Designing a minibinder against an acyl carrier protein

The target is an acyl carrier protein from Bacillales, a member of a family that shuttles growing acyl chains between enzymes. The sequence used may be one domain of the full protein.

Target sequence: MREHDFIAELTDLLEVEPSEFNDTYVLEENENWDSLAHVSVVAMIDEHFGLSLEYRDLRHCKTLGELLKLIEAKTASHAGVSTTP

The starting binder, 72 residues long: SSLLKLFKSLEEALEASLKNPTKEQLVALAEFDFEEKGLSLKEIEKAIRRNGYIFRKLGFTPEEIIEEIKKQ

Structure prediction before any mutation:
């Protein structure tokens, strides 16, 4: 479960309790969400999902839910396949 | 010297660092964050250890990064 491993590493980085770390968690309110954290997260996403995230996309994510939606959207775009009749 | 002099802007520094940051780029970003927050050396060490993922991926120890920051 790549998402589960990513979330675990992100909670360690931000020093957040897993029980508090849900889709509504506001990343920008965390003191540890700084310039180094942004670079670390891009590296984590590349390693766990094989995605090349741009800083512009990351900076627009205010909450964990928005970040996960971005990853999901990038993953779907990367796969590039839709089966419709 | 200032982090921003090295990279002209924070945004440029982040864009340059995203895929394969150099040691110098990571130190510059760390220095910017720490100066903005007014962190002590102990707090800086904690912050570097929290961000250990990217440093270890590049083969650095927290001590090496701290020494580079002290030079700045």
């Amino acid at each position: 479960m790549r998402e589960h491993d990513f979330i675990a590493e992100l909670t360690d980085l931000l020093e957040v309790e897993p029980s508090e770390f849900n889709d509504t968690y506001v990343l920008e309110e965390n003191e540890n969400w700084d310039s180094l954290a942004h670079v670390s997260v891009v590296a984590m996403i590349d390693e766990h999902f094989g995605l090349s995230l741009e800083y512009r996309d990351l900076r627009h994510c205010k909450t964990l839910g928005e970040l996960l939606k971005l990853i999901e959207a990038k993953t779907a775009s990367h796969a590039g396949v839709s089966t419709t009749p | 010297s200032s982090l921003l002099k090295l990279f002209k802007s924070l945004e440029e520094a982040l864009e340059a660092s995203l895929k394969n940051p150099t040691k110098e780029q990571l130190v510059a970003l760390a220095e910017f964050d720490f100066e903005e927050k007014g962190l002590s050396l102990k707090e800086i060490e904690k912050a570097i250890r929290r961000n250990g993922y990217i440093f270890r991926k590049l083969g650095f120890t927290p001590e090496e990064i701290i020494e580079e920051i002290k030079k700045q």

The site centres on a helical stretch of the target that includes Ser35, Leu36, Val39, Ser40, Val42 and Ala43, with Leu13 and Tyr55 nearby. Around these lie acidic residues such as Glu15, Asp34 and Glu47. All structures and effects described here are computed, and none has been confirmed by experiment. Each round mutates the binder and compares the result with the parent sequence, the best design up to that point.

1. What does Asn51His do? In the binder's third helix, Asn51 rests against target Leu13 and Leu36 and hydrogen-bonds to Ser40. Prediction: computed binding is essentially unchanged, and the parent sequence stays. Histidine keeps these contacts and also reaches target Ala37. Its ring can donate or accept a hydrogen bond, which probably lets it stand in for the amide.

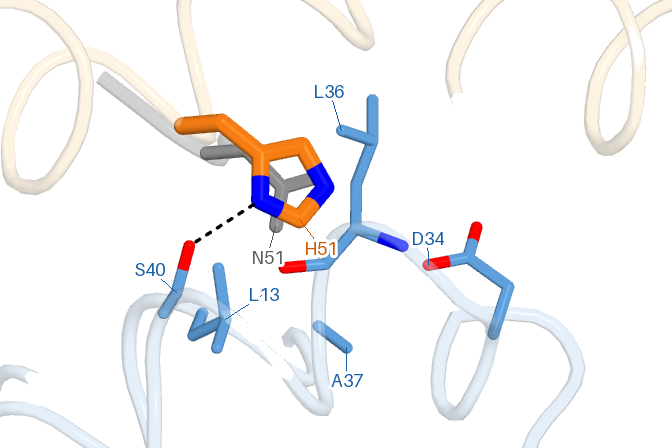
Asn51His beside target Leu13, Asp34, Leu36, Ala37 and Ser40, with the old side chain gray, the new one orange and target residues blue. The close-ups each come from a single predicted structure, whose polar contacts are dashed; the text follows the consensus of the predictions, so the two can differ.

2. Ser17, in the first helix, only grazes target Val39. What follows from Ser17Ala? Prediction: there is no appreciable predicted gain or loss, so the mutation is set aside. Alanine touches Val39 just as lightly, suggesting that the hydroxyl contributes little. Elsewhere, binder Leu26 gains contacts with target Leu36 and Val39, while binder Lys37 loses its salt bridge to target Asp34.

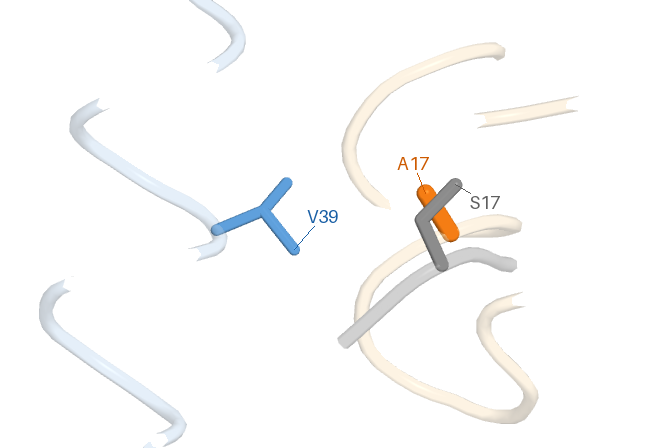
Ser17Ala with target Val39.

3. Neither Lys46 nor Ala47, both in the third helix, keeps steady contact with the target. How does Lys46Arg/Ala47Ser fare? Prediction: the pair is predicted to strengthen binding and enters the parent sequence. Arg46 forms a salt bridge with target Glu15, and Ser47 brushes target Asp34 and Leu36. Farther off, the binder's own Glu15 hydrogen-bonds to the backbone of target Arg56, though it also nears the like-charged Glu54. Arginine's long reach toward an acidic loop is a plausible explanation, but neither mutation is tested alone.

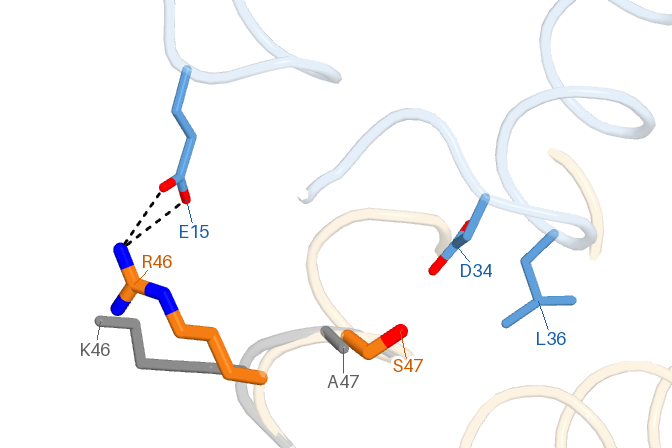
Lys46Arg/Ala47Ser with target Glu15, Asp34 and Leu36.

4. What happens with Leu18Asp/Lys37Pro? Leu18, in the first helix, lies against target Val39, Val42 and Tyr55. Lys37, in the second, bonds to the backbone of target Glu31 and pairs with Asp34. Prediction: the result is a large predicted loss, and both mutations are dropped. The binder can no longer be placed reliably on the target. Aspartate would bring a charge into a nonpolar patch, while proline removes a positive charge and tends to disrupt helices, so either could be responsible.

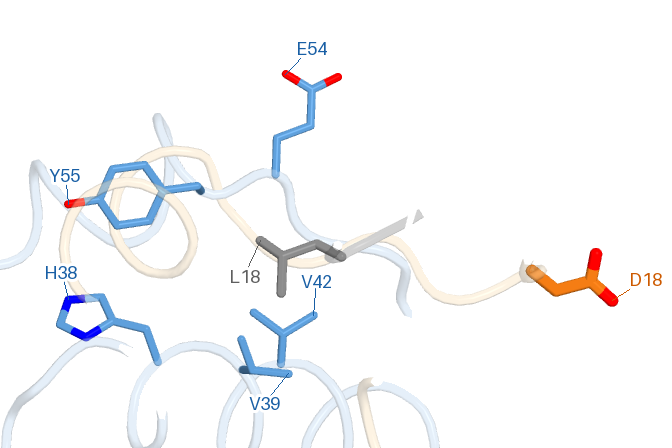
Leu18Asp, with the variant overlaid on the parent's pose, near target His38, Val39, Val42, Glu54 and Tyr55.

5. Gln25 sits in the second helix with no lasting target contact. What is the effect of Gln25Ile? Prediction: it is predicted to stabilize the complex and is carried forward. Ile25 makes no steady contact either, although binder Arg46 now lies snugly against target Glu15. The contacts offer no direct explanation, and the effect may act through the binder's own fold.

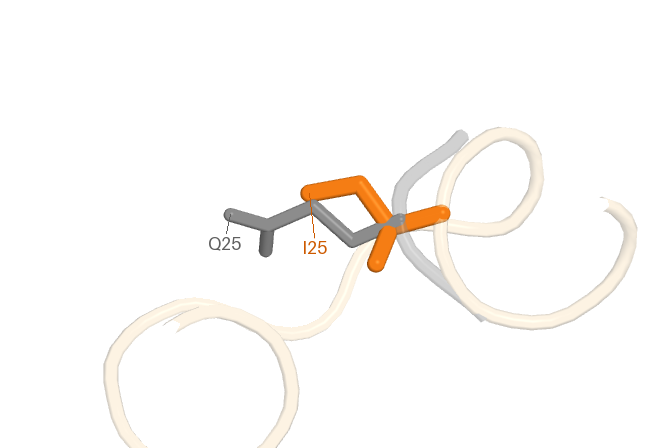
Gln25Ile, with no target residue near enough to draw.

6. What comes of Asp33Ile/Leu41Glu? Asp33, in the second helix, touches target Asp34 and Ser35, close to the former's negative charge. It hydrogen-bonds to Ser35 and to the backbone of Ser35 and Leu36. Leu41, in the third helix, has no steady target partner. Prediction: predicted binding is stronger, and both mutations join the parent sequence. Ile33 gives up the hydrogen bonds and fits against target Asp34, Ser35 and Leu36, while Glu41 stays out of contact. Relief of charge repulsion and added nonpolar contact may outweigh the lost bonds, though a contribution from Glu41 cannot be excluded.

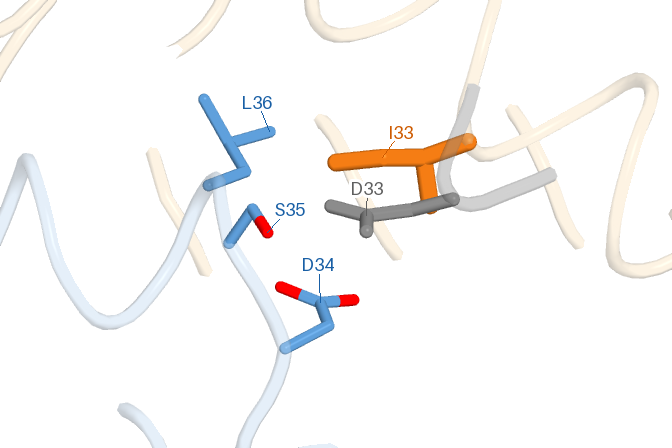
Asp33Ile with target Asp34, Ser35 and Leu36.

7. Leu14, in the first helix, touches target Ser35 and Tyr55, and Leu26, in the second, just reaches Val39. Where does Leu14Ala/Leu26Phe lead? Prediction: predicted binding is greatly reduced, and the parent sequence stands. Phe26 settles against target Val39, but Ala14 retains only Tyr55. Binder Ser17, Leu18 and Leu29 also lose contacts, while others appear elsewhere. A cavity at position 14 or crowding by the new ring could each disturb the fit.

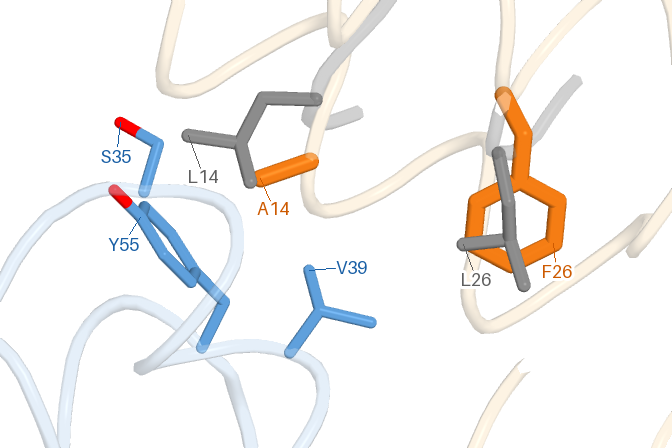
Leu14Ala/Leu26Phe with target Ser35, Val39 and Tyr55.

8. And Leu14Tyr/Asn51Val? Leu14 meets target Ser35 and Tyr55, while Asn51 touches Leu13 and Leu36 and bonds to Ser40. Prediction: the pair is predicted to destabilize the complex severely and is not kept. No dependable bound arrangement emerges. Tyrosine may be too bulky for the space, and valine's side chain cannot hydrogen-bond to Ser40, but the two effects cannot be separated.

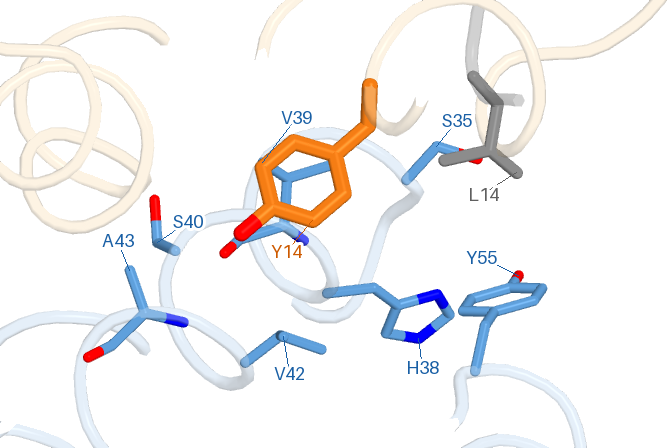
Leu14Tyr, with the variant overlaid on the parent's pose, among target Ser35, His38, Val39, Ser40, Val42, Ala43 and Tyr55.

9. In the current parent sequence, Ser17 sits more firmly against target Val39. What does Ser17Ala do here? Prediction: predicted binding is about the same, and serine remains. Alanine preserves the contact, so a small side chain appears sufficient.

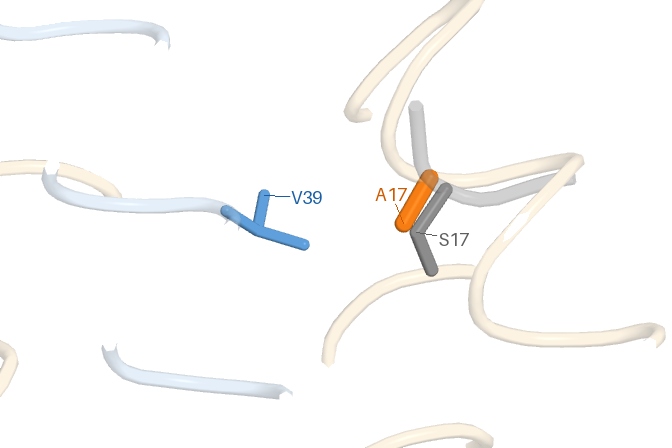
Ser17Ala beside target Val39.

10. Leu29, in the second helix, nestles against target Ser35 and Leu36. How is Leu29Ile received? Prediction: predicted binding is much weaker, so leucine is retained. Ile29 only skims target Leu36 and Val39, and binder Ser17 loses its contact with Val39. A new salt bridge from binder Glu15 to target Arg56 does not compensate. Isoleucine has the same atoms as leucine but branches closer to the backbone, and that shape probably fills this space poorly.

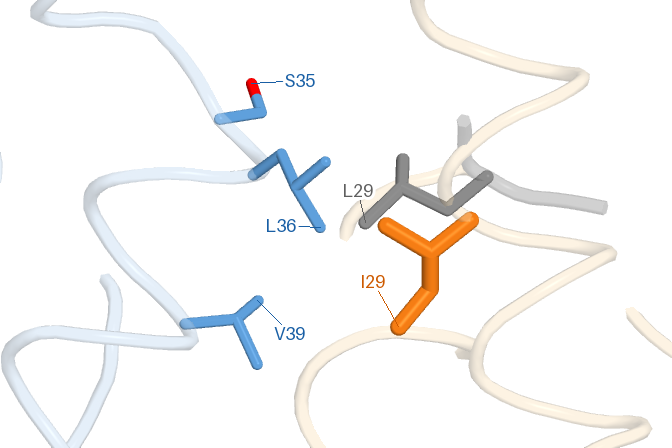
Leu29Ile with target Ser35, Leu36 and Val39.

11. Ile44, in the third helix, has no persistent contact with the target. What about Ile44Arg? Prediction: it brings a predicted gain and becomes part of the parent sequence. Arg44 also stays out of steady contact, so the contacts leave the result unexplained. Extra positive charge might suit this acidic target at a distance, or arginine might suit the helix better.

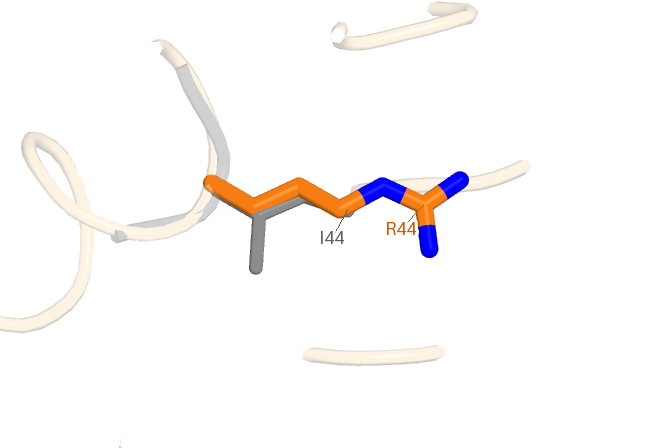
Ile44Arg, with no target residue close enough to show.

12. What does Leu14Ile do to a position that touches target Ser35 and Tyr55? Prediction: it is predicted to weaken binding and is discarded. Ile14 keeps both partners, and binder Leu29 adds a contact with target Val39, so no lost contact accounts for the result. This lone mutation suggests that leucine's exact shape matters, in keeping with the paired mutations to alanine and tyrosine in rounds 7 and 8.

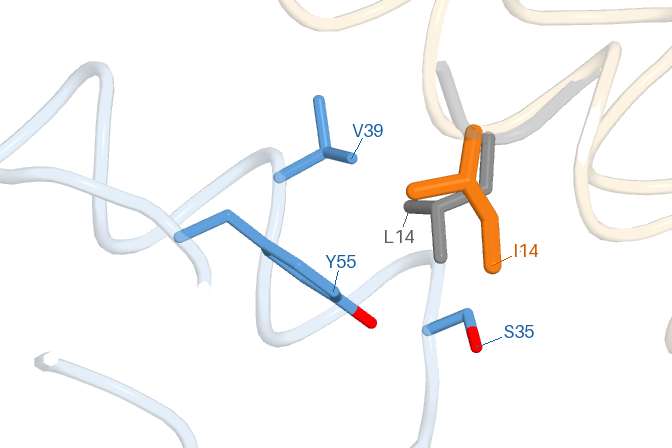
Leu14Ile with target Ser35, Val39 and Tyr55.

13. Asn51 touches target Leu13 and Leu36 and bonds to Ser40, which its helix neighbour Ile54 also contacts. What results from Asn51Glu/Ile54Leu? Prediction: a large predicted loss leaves the parent sequence in place. Glu51 loses target Leu13, bonds to Ser40 only by way of backbone, and brings its charge near Asp34. Leu54 spreads across target Val39, Ser40 and Ala43, while binder Tyr53 loses Glu47. Repulsion at position 51 is a reasonable suspect, since the usually uncharged histidine is tolerated, but Leu54 may share the blame.

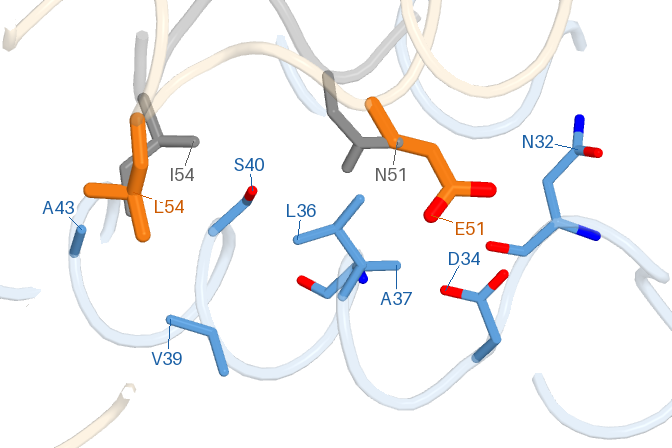
Asn51Glu/Ile54Leu with target Asn32, Asp34, Leu36, Ala37, Val39, Ser40 and Ala43.

14. Ser2 lies in a loop at the start of the binder, without steady target contact. What does Ser2Lys do? Prediction: predicted binding is effectively unchanged, and the mutation is not adopted. Lys2 finds no partner on the target, so added positive charge is apparently not enough by itself.

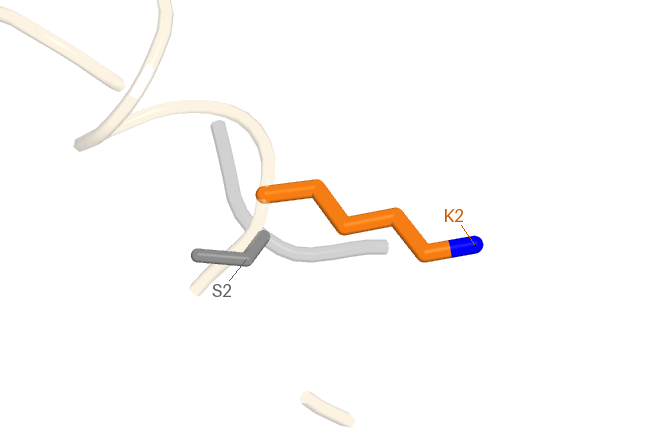
Ser2Lys, with no target residue within drawing range.

15. How does Ser17Ala/Lys42Glu compare? Ser17 leans on target Val39, and Lys42, in the third helix, has no regular target contact. Prediction: the two designs are about level in predicted binding, and the parent sequence stays. Ala17 keeps Val39 and Glu42 engages nothing, which may be why the charge reversal is tolerated.

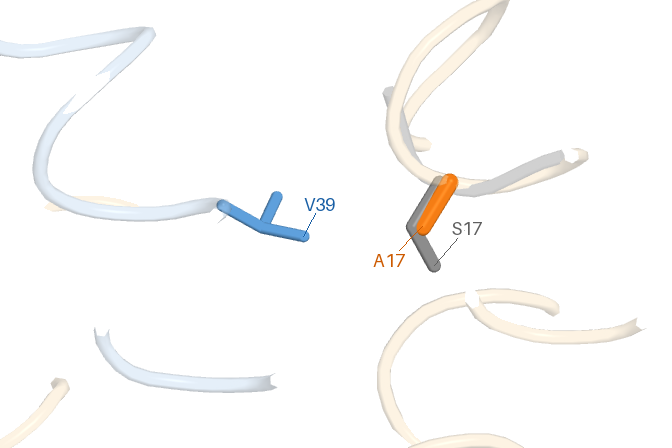
Ser17Ala next to target Val39.

16. With Ser17 still against target Val39, what does Ser17Ala do alone in this parent sequence? Prediction: predicted binding holds steady, and serine is kept. Alanine makes the same contact, again implying that the hydroxyl is dispensable.

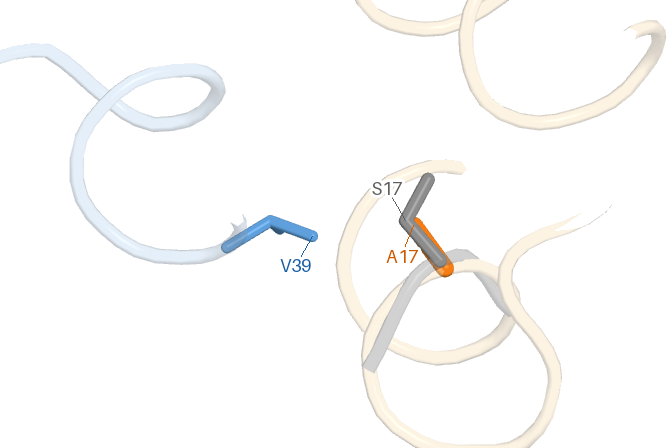
Ser17Ala and target Val39.

The best design overall is the one from round 11, carrying Gln25Ile/Asp33Ile/Leu41Glu/Ile44Arg/Lys46Arg/Ala47Ser. Its predicted binding is far stronger than that of the starting binder, and its interface is modelled with confidence.

Final sequence: SSLLKLFKSLEEALEASLKNPTKEILVALAEFIFEEKGLSEKERERSIRRNGYIFRKLGFTPEEIIEEIKKQ

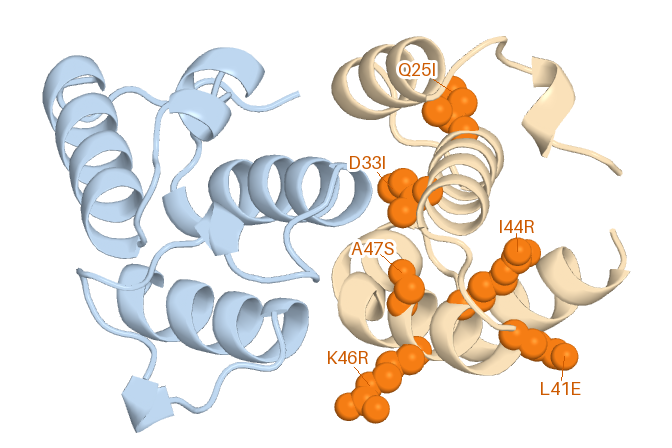
The whole final complex, with the target pale blue, the binder pale orange and the side chains that differ from the start as orange spheres.

What, then, does this target want from a binder? The predictions favor a closely fitted nonpolar centre: binder Leu14 against target Ser35 and Tyr55, Leu18 against Val39, Val42 and Tyr55, and Leu29 and Ile33 against Ser35 and Leu36. Serine and alanine serve equally at position 17. At position 51 they favor an uncharged hydrogen-bonding side chain, asparagine or histidine, facing target Ser40. Binder Tyr53 and Ile54 extend the modelled interface over target Ala43, Met44 and Ser40.

Around the rim, the favored design pairs basic binder residues with target acids: Lys37 with Asp34, Arg46 with Glu15 and Lys57 with Glu47, while Arg50 hydrogen-bonds to target Asn32 and the Leu13 backbone. Ile25 and Arg44 are also favored, for reasons the contacts do not reveal.

The predictions argue most directly against reshaping the leucines at 14 and 29, even to isoleucine. With less certainty, because the mutations come in pairs, they disfavor acidic side chains near target Asp34, a charge at binder position 18 and proline within the second helix.